Client: The target is a PepSY domain-containing protein from Shewanella.

Target sequence: MVRLLVSLCFFPFMAMAAPSIHSLLAQDGLVNPVSVMEQWEQQQKGTLCGFGLDIENEQLVYLLSAINIDSKEVYQLEFNAQDGALLDETSKPYEGKEIEQLHAVSLMRDKNISFSSLVTMAIHNQSGYLLQADLDHDLSISYLELQMLNNEAKNVIAFDIENLRPLPLLKWD

Starting binder sequence: DLIEKLKKVVEKFEENGVENIKDVELSDPSRGEYVVFKGNKLAVNIKGEDKVIKDPKEAKKAFLMLASHMLNTLEAEEQ

Predicted starting complex, target first:
């Protein structure tokens, strides 16, 4: 009687979807993303202008971008979210399309305000995880746009850089 | 003054809801500035930056962002 052939080689294909951003954010012990922003800002290489999340090698990474207005360079940065270690830093001359962020960067420089402090102020009374934050300029308004994840729902909020206040007409709940 | 005119328009947003916004034309000729929300389109010139938004949903969102910024400016000045 031969009945042993069936039960073996099926599990590798049932294996695993790659981890999601949401599942990796639920881990204990992640470094506060504001801390890596502050760490890089202390080097005075430029003004941070963007934050995001990615997955590399099944691990969560913090992505930062920065502009140096004096040298006309754009930085791209990757940090390990578990320990805050810098994984990669590259730079290139920026092109004209980055000009919209330059308005916000210039305003921040004039007001002596860091990206990390803008993020801190913008999320002050927010719960959940920061997914994304970017400087933008439109209609002569320089603002920080943020995506938050709270209880499985994403929401977008905006923060007025000139006045250091929320833009309530965009994000009123 | 453009800011005062815009403040009155924003008060009507709060009363009537965003879907019921009527046409708005505001200008400050001394600075060459204007905000026109008309026919579900937005045309703006503020501080030498001009923009035209023809998509109705994007025009309304942009106008609300502008109005919110103007309110923040007024509140900051009233300290």
């Amino acid at each position: 009687m031969v009945r042993l052939l069936v039960s073996l080689c099926f599990f590798p294909f049932m294996a695993m979807a790659a981890p999601s951003i949401h599942s990796l954010l639920a881990q204990d012990g992640l470094v506060n993303p504001v801390s890596v922003m502050e760490q890089w800002e202390q080097q005075q290489k430029g003004t941070l202008c963007g934050f995001g999340l990615d997955i590399e090698n099944e691990q969560l990474v913090y992505l930062l971008s920065a502009i140096n207005i004096d040298s006309k360079e754009v930085y791209q940065l990757e940090f390990n979210a578990q320990d805050g270690a810098l994984l990669d830093e590259t730079s290139k001359p920026y092109e004209g399309k980055e000009i919209e962020q330059l308005h916000a960067v210039s305003l921040m420089r004039d007001k002596n305000i860091s990206f990390s402090s803008l993020v801190t102020m913008a999320i002050h009374n927010q719960s959940g995880y920061l997914l994304q934050a970017d400087l933008d300029h439109d209609l002569s308004i320089s603002y920080l746009e943020l995506q938050m994840l709270n209880n499985e729902a994403k929401n977008v909020i905006a923060f007025d850089i000139e006045n250091l206040r929320p833009l309530p007409l965009l994000k009123w709940d | 003054d453009l800011i005062e005119k815009l403040k009155k328009v924003v008060e009507k947003f709060e009363e009537n809801g965003v879907e019921n916004i009527k046409d708005v034309e505001l200008s400050d000729p001394s600075r060459g500035e204007y905000v026109v929300f008309k026919g579900n389109k937005l045309a703006v010139n503020i501080k030498g930056e001009d923009k035209v938004i023809k998509d109705p949903k994007e025009a309304k969102k942009a106008f609300l962002m502008l109005a919110s910024h103007m309110l923040n400016t007024l509140e900051a000045e009233e300290q």

Consultant: All the structures and binding effects discussed here are predictions, not measurements.

Client: The first round makes the substitution E49D in the binder's fourth strand. What happens?

Consultant: It ranks better than the start, and becomes the incumbent that the next round builds on. The binder's E49 rests against the target's H137 and S140 and hydrogen bonds to both, including the S140 backbone. Aspartate keeps the charge but is one carbon shorter, and only grazes them. A backbone hydrogen bond from binder I46 to target S140 also disappears, so the contacts don't explain the gain.

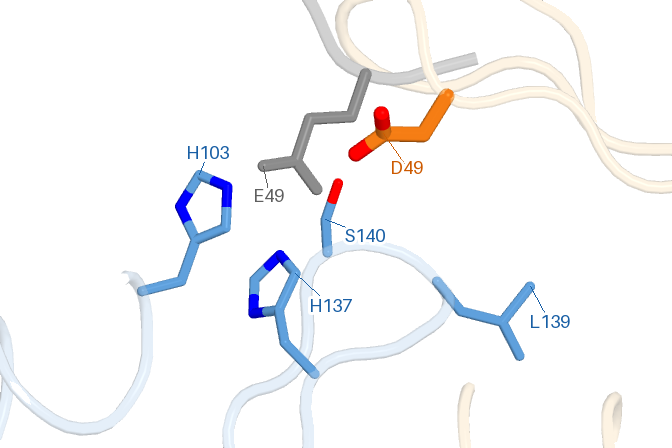
Binder substitution E49D, with the old side chain in gray, the new one in orange, and target residues H103, H137, L139 and S140 in blue. Throughout, dashed lines are the polar contacts of just the one model drawn; the text goes by what most predictions agree on, which may be fewer bonds.

Client: What about K51N, on the same strand?

Consultant: The modelled interaction gets much weaker. The binder's K51 forms a salt bridge with the target's D138, whereas the shorter, neutral asparagine lies against target L139. A new salt bridge appears between binder K47 and target E162, but apparently cannot replace the original.

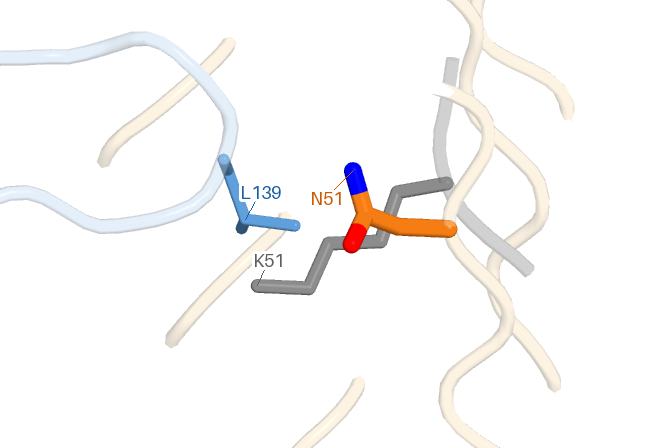
K51N beside target L139, with the old binder laid onto the new pose.

Client: How does T73V fare, in the binder's second helix?

Consultant: It underperforms the incumbent in silico. Threonine hydrogen bonds to the target's N163. Valine is similar in size but has a methyl in place of the hydroxyl, and hardly meets N163. Losing that bond probably outweighs the new packing of binder M65 and S68 against target L170 and L167, respectively.

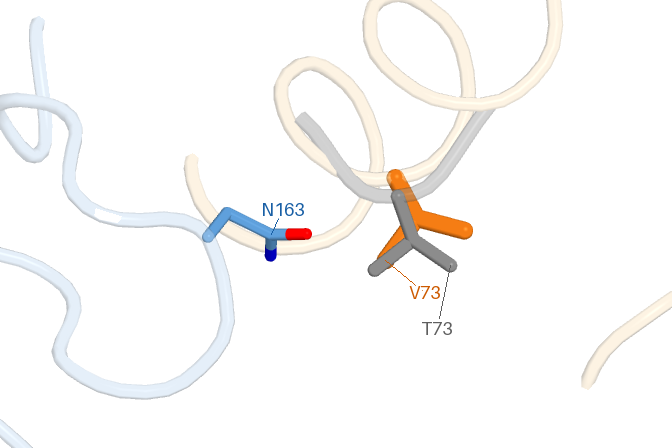
T73V with target N163.

Client: And L66R, in that helix too?

Consultant: That is expected to hurt badly. Leucine sits against the target's I141, and arginine contacts both I141 and L139, bringing a charge to a hydrophobic patch. The binder's H69 also loses its hydrogen bond to target D160, and exchanges its packing against target E162 for a hydrogen bond. Either the misplaced charge or the disturbed histidine could be responsible.

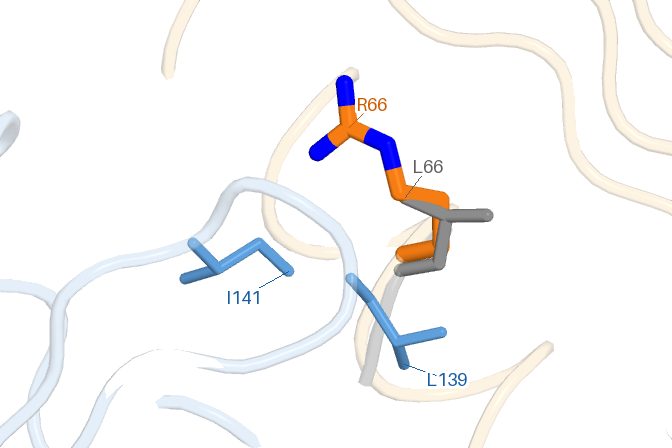
L66R with target L139 and I141.

Client: What does K51L do in the fourth strand?

Consultant: It makes the design far less likely to bind, by the model. Leucine cannot form lysine's salt bridge with target D138, which is a plausible cause. The prediction gives no reliable placement for this binder, though, so its new contacts are unknown.

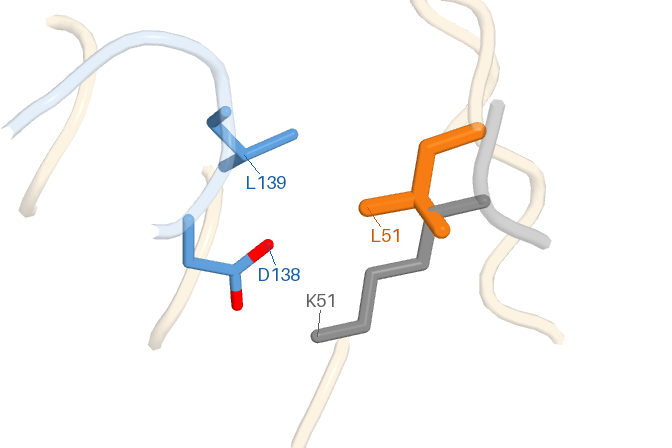
K51L with target D138 and L139.

Client: How about E75N, toward the end of the second helix?

Consultant: It ranks worse than the incumbent. The binder's E75 forms a salt bridge with the target's R165, which the shorter, uncharged asparagine scarcely reaches. Binder I46 and D49 pick up hydrogen bonds to target S140, but the lost charge pair seems to matter more.

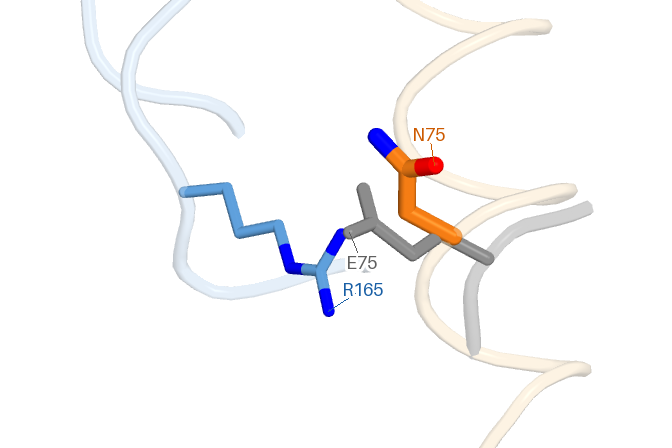
E75N with target R165.

Client: What comes of K51E?

Consultant: It underperforms in silico by a wide margin. The salt bridge to target D138 is gone, and glutamate lies against target L139. Its negative charge may repel D138, but neutral asparagine and leucine also fare very poorly here. The simplest inference covering all three is that the missing positive charge matters most.

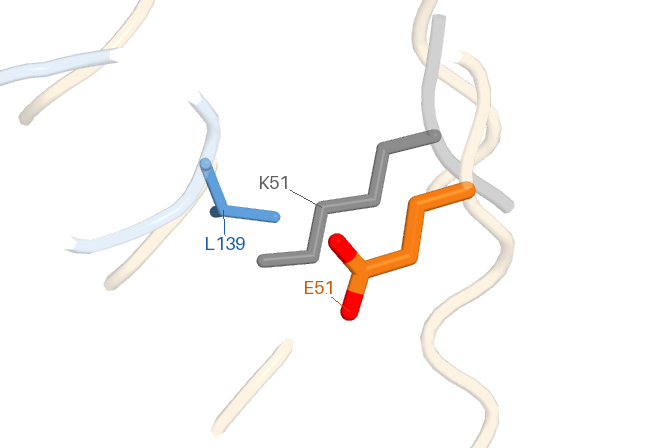
K51E beside target L139, with the old binder superimposed on the new pose.

Client: And L64F, in the second helix?

Consultant: The modelled interaction weakens sharply. Leucine nestles against the target's L170, while phenylalanine contacts the target's P168 instead, and binder K61 gains packing against target W172. The rigid, bulkier ring may fit this target loop less well, although the contacts alone don't explain so large a drop.

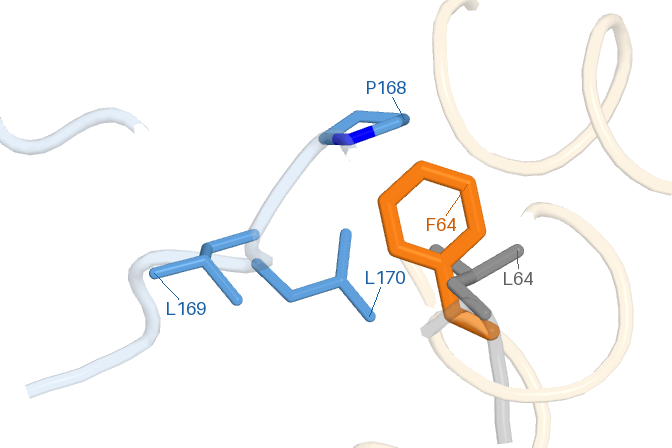
L64F with target P168, L169 and L170.

Client: What does E58K do, earlier in that helix?

Consultant: It is expected to help, so the incumbent now carries E49D and E58K. Neither glutamate nor lysine keeps a steady contact with the target here, though binder D49 gains a hydrogen bond to the backbone of target S140. Reversing the charge might suit the site's several acidic residues, but no direct contact accounts for the result.

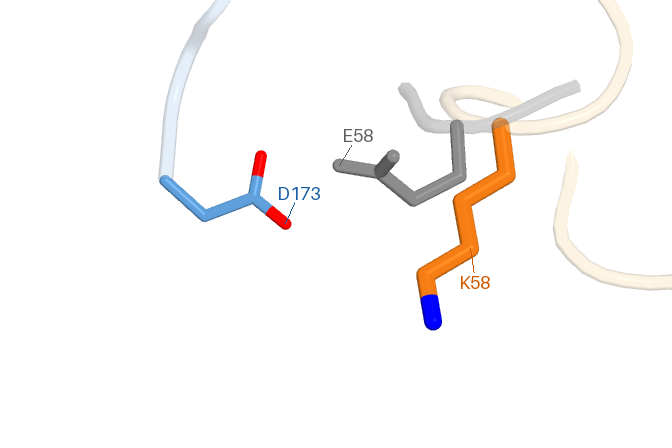
E58K with target D173.

Client: How does H69M, also in the second helix, compare with that incumbent?

Consultant: It ranks far worse. The binder's H69 fits against target I141 and E162 while hydrogen bonding to target D160. Methionine touches all three but cannot donate that bond, which is the likely problem. Elsewhere, binder L66 gains contact with target L139, while binder I46 loses its packing against target S140 and binder D49 loses its bond to that residue's backbone.

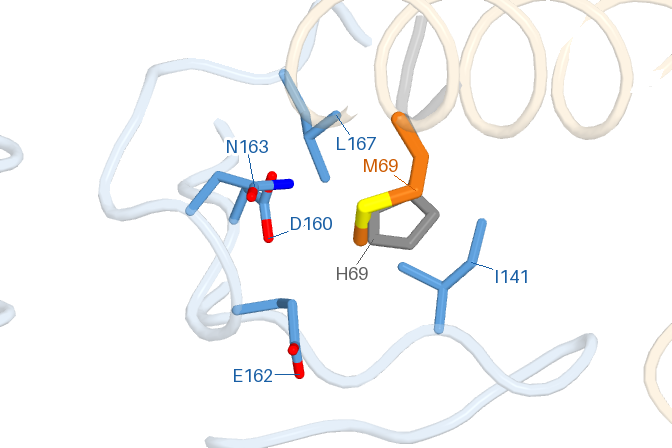
H69M with target I141, D160, E162, N163 and L167.

Client: What about A62K, in the same helix?

Consultant: By the model, this design is less likely to bind. Alanine only brushes the target's L139, whereas lysine presses against L139 and D138 and forms a salt bridge with the latter. Meanwhile binder I46 loses its packing against target S140. Perhaps the long side chain crowds a region where binder K51 already pairs with D138. An added salt bridge is no guarantee of a better design.

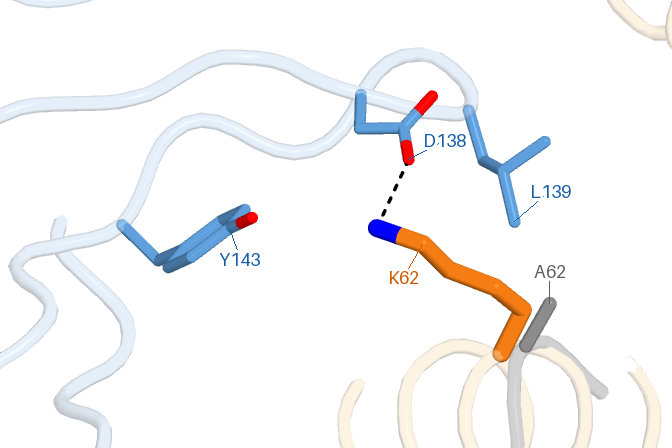
A62K with target D138, L139 and Y143.

Client: And H69T?

Consultant: It is expected to hurt a great deal. Threonine keeps histidine's contact with target I141, but loses the packing against E162 and the hydrogen bond to D160. Binder L66 again gains contact with target L139. Although polar, threonine is probably too short to reach D160. Both replacements for H69 lack that bond, which suggests it is central to this position.

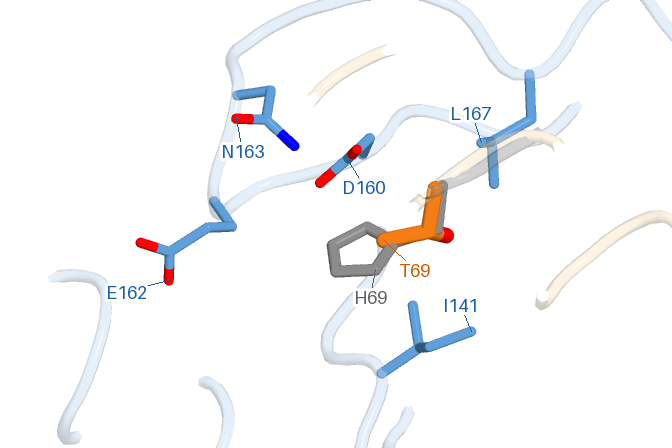
H69T with target I141, D160, E162, N163 and L167.

Client: What happens with M65F, in the middle of that helix?

Consultant: The modelled interaction gets stronger, and M65F joins E49D and E58K in the incumbent. Methionine lies against the target's I141, Y143, L167 and L169. Phenylalanine keeps the first three and exchanges L169 for L170. Its broad, less flexible ring probably fills this hydrophobic patch better. Phenylalanine ranks far worse at neighboring binder position 64, so the benefit seems to depend on local fit.

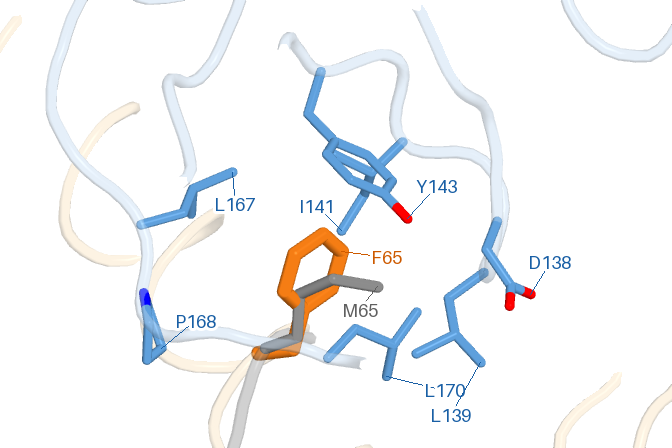
M65F with target residues including I141, Y143, L167 and L170.

Client: How does T73Q fare?

Consultant: It ranks about the same, so the incumbent keeps T73. Threonine's hydrogen bond to target N163 gives way to one from glutamine to target E162. Taken with the valine result, this suggests that the position needs a hydrogen bond to this loop, and that either partner can serve.

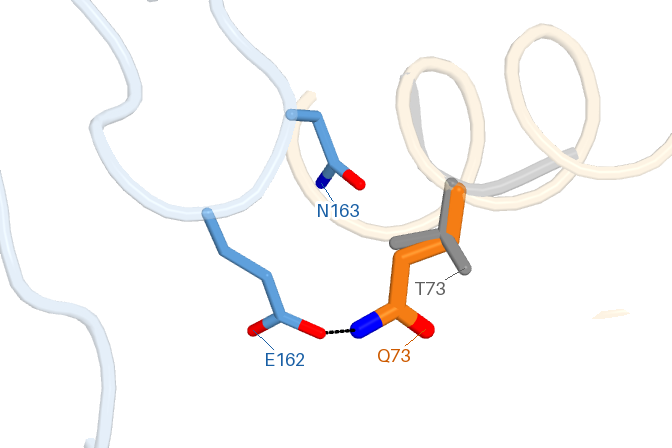
T73Q with target E162 and N163.

Client: And K58R?

Consultant: The modelled interaction is essentially unchanged, and K58 stays. Neither lysine nor arginine holds a lasting contact with the target. Both are positive, which fits the idea that charge matters more than shape here, without proving it.

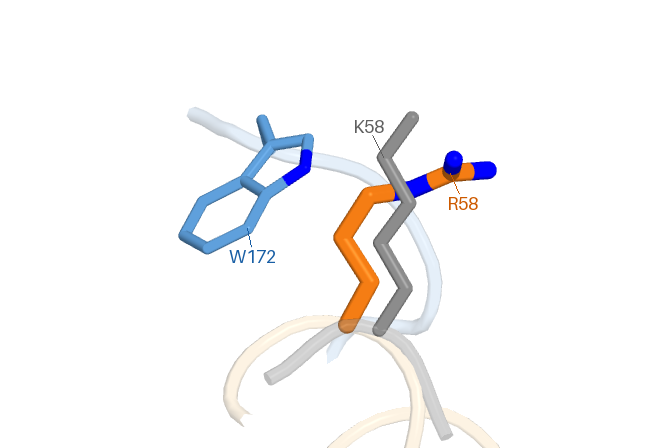
K58R with target W172.

Client: Which design comes out best overall?

Consultant: The one carrying E49D, E58K and M65F. It ranks far better than the start, and its interface is predicted with confidence.

Final binder sequence: DLIEKLKKVVEKFEENGVENIKDVELSDPSRGEYVVFKGNKLAVNIKGDDKVIKDPKKAKKAFLFLASHMLNTLEAEEQ

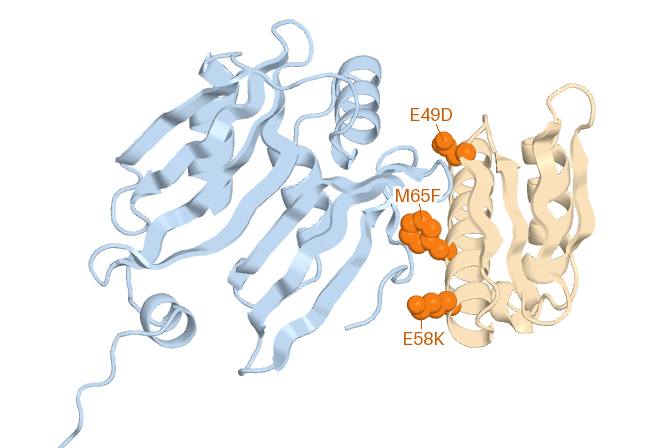
The whole final complex, with the target in pale blue, the binder in pale orange, and the side chains changed by E49D, E58K and M65F as orange spheres.

Client: So what does this target want from a binder?

Consultant: The predictions favor a helix that covers the target's hydrophobic patch, with specific polar contacts around it. At binder position 65, they prefer an aromatic ring against target I141, Y143, L167 and L170. They strongly favor keeping the binder's K51, for its salt bridge to target D138, and H69, for its hydrogen bond to target D160. They also favor a hydrogen-bonding side chain at binder position 73, facing target N163 or E162, and an acidic one at 75, facing target R165. The shorter aspartate at binder position 49 and a positive charge at 58 are preferred too, for less clear reasons.

The binder's N72 hydrogen bonds to target D160 and the P166 backbone. Binder I46 rests against target S140, binder S68 against target P168, and binder K61 against target L170 and W172. No round varies these positions, so their best side chains remain open.

The predictions argue against giving up those salt bridges or the hydrogen bonds at binder positions 69 and 73. They also disfavor arginine at 66 beside the hydrophobic patch, lysine in place of the small alanine at 62, and phenylalanine in place of leucine at 64.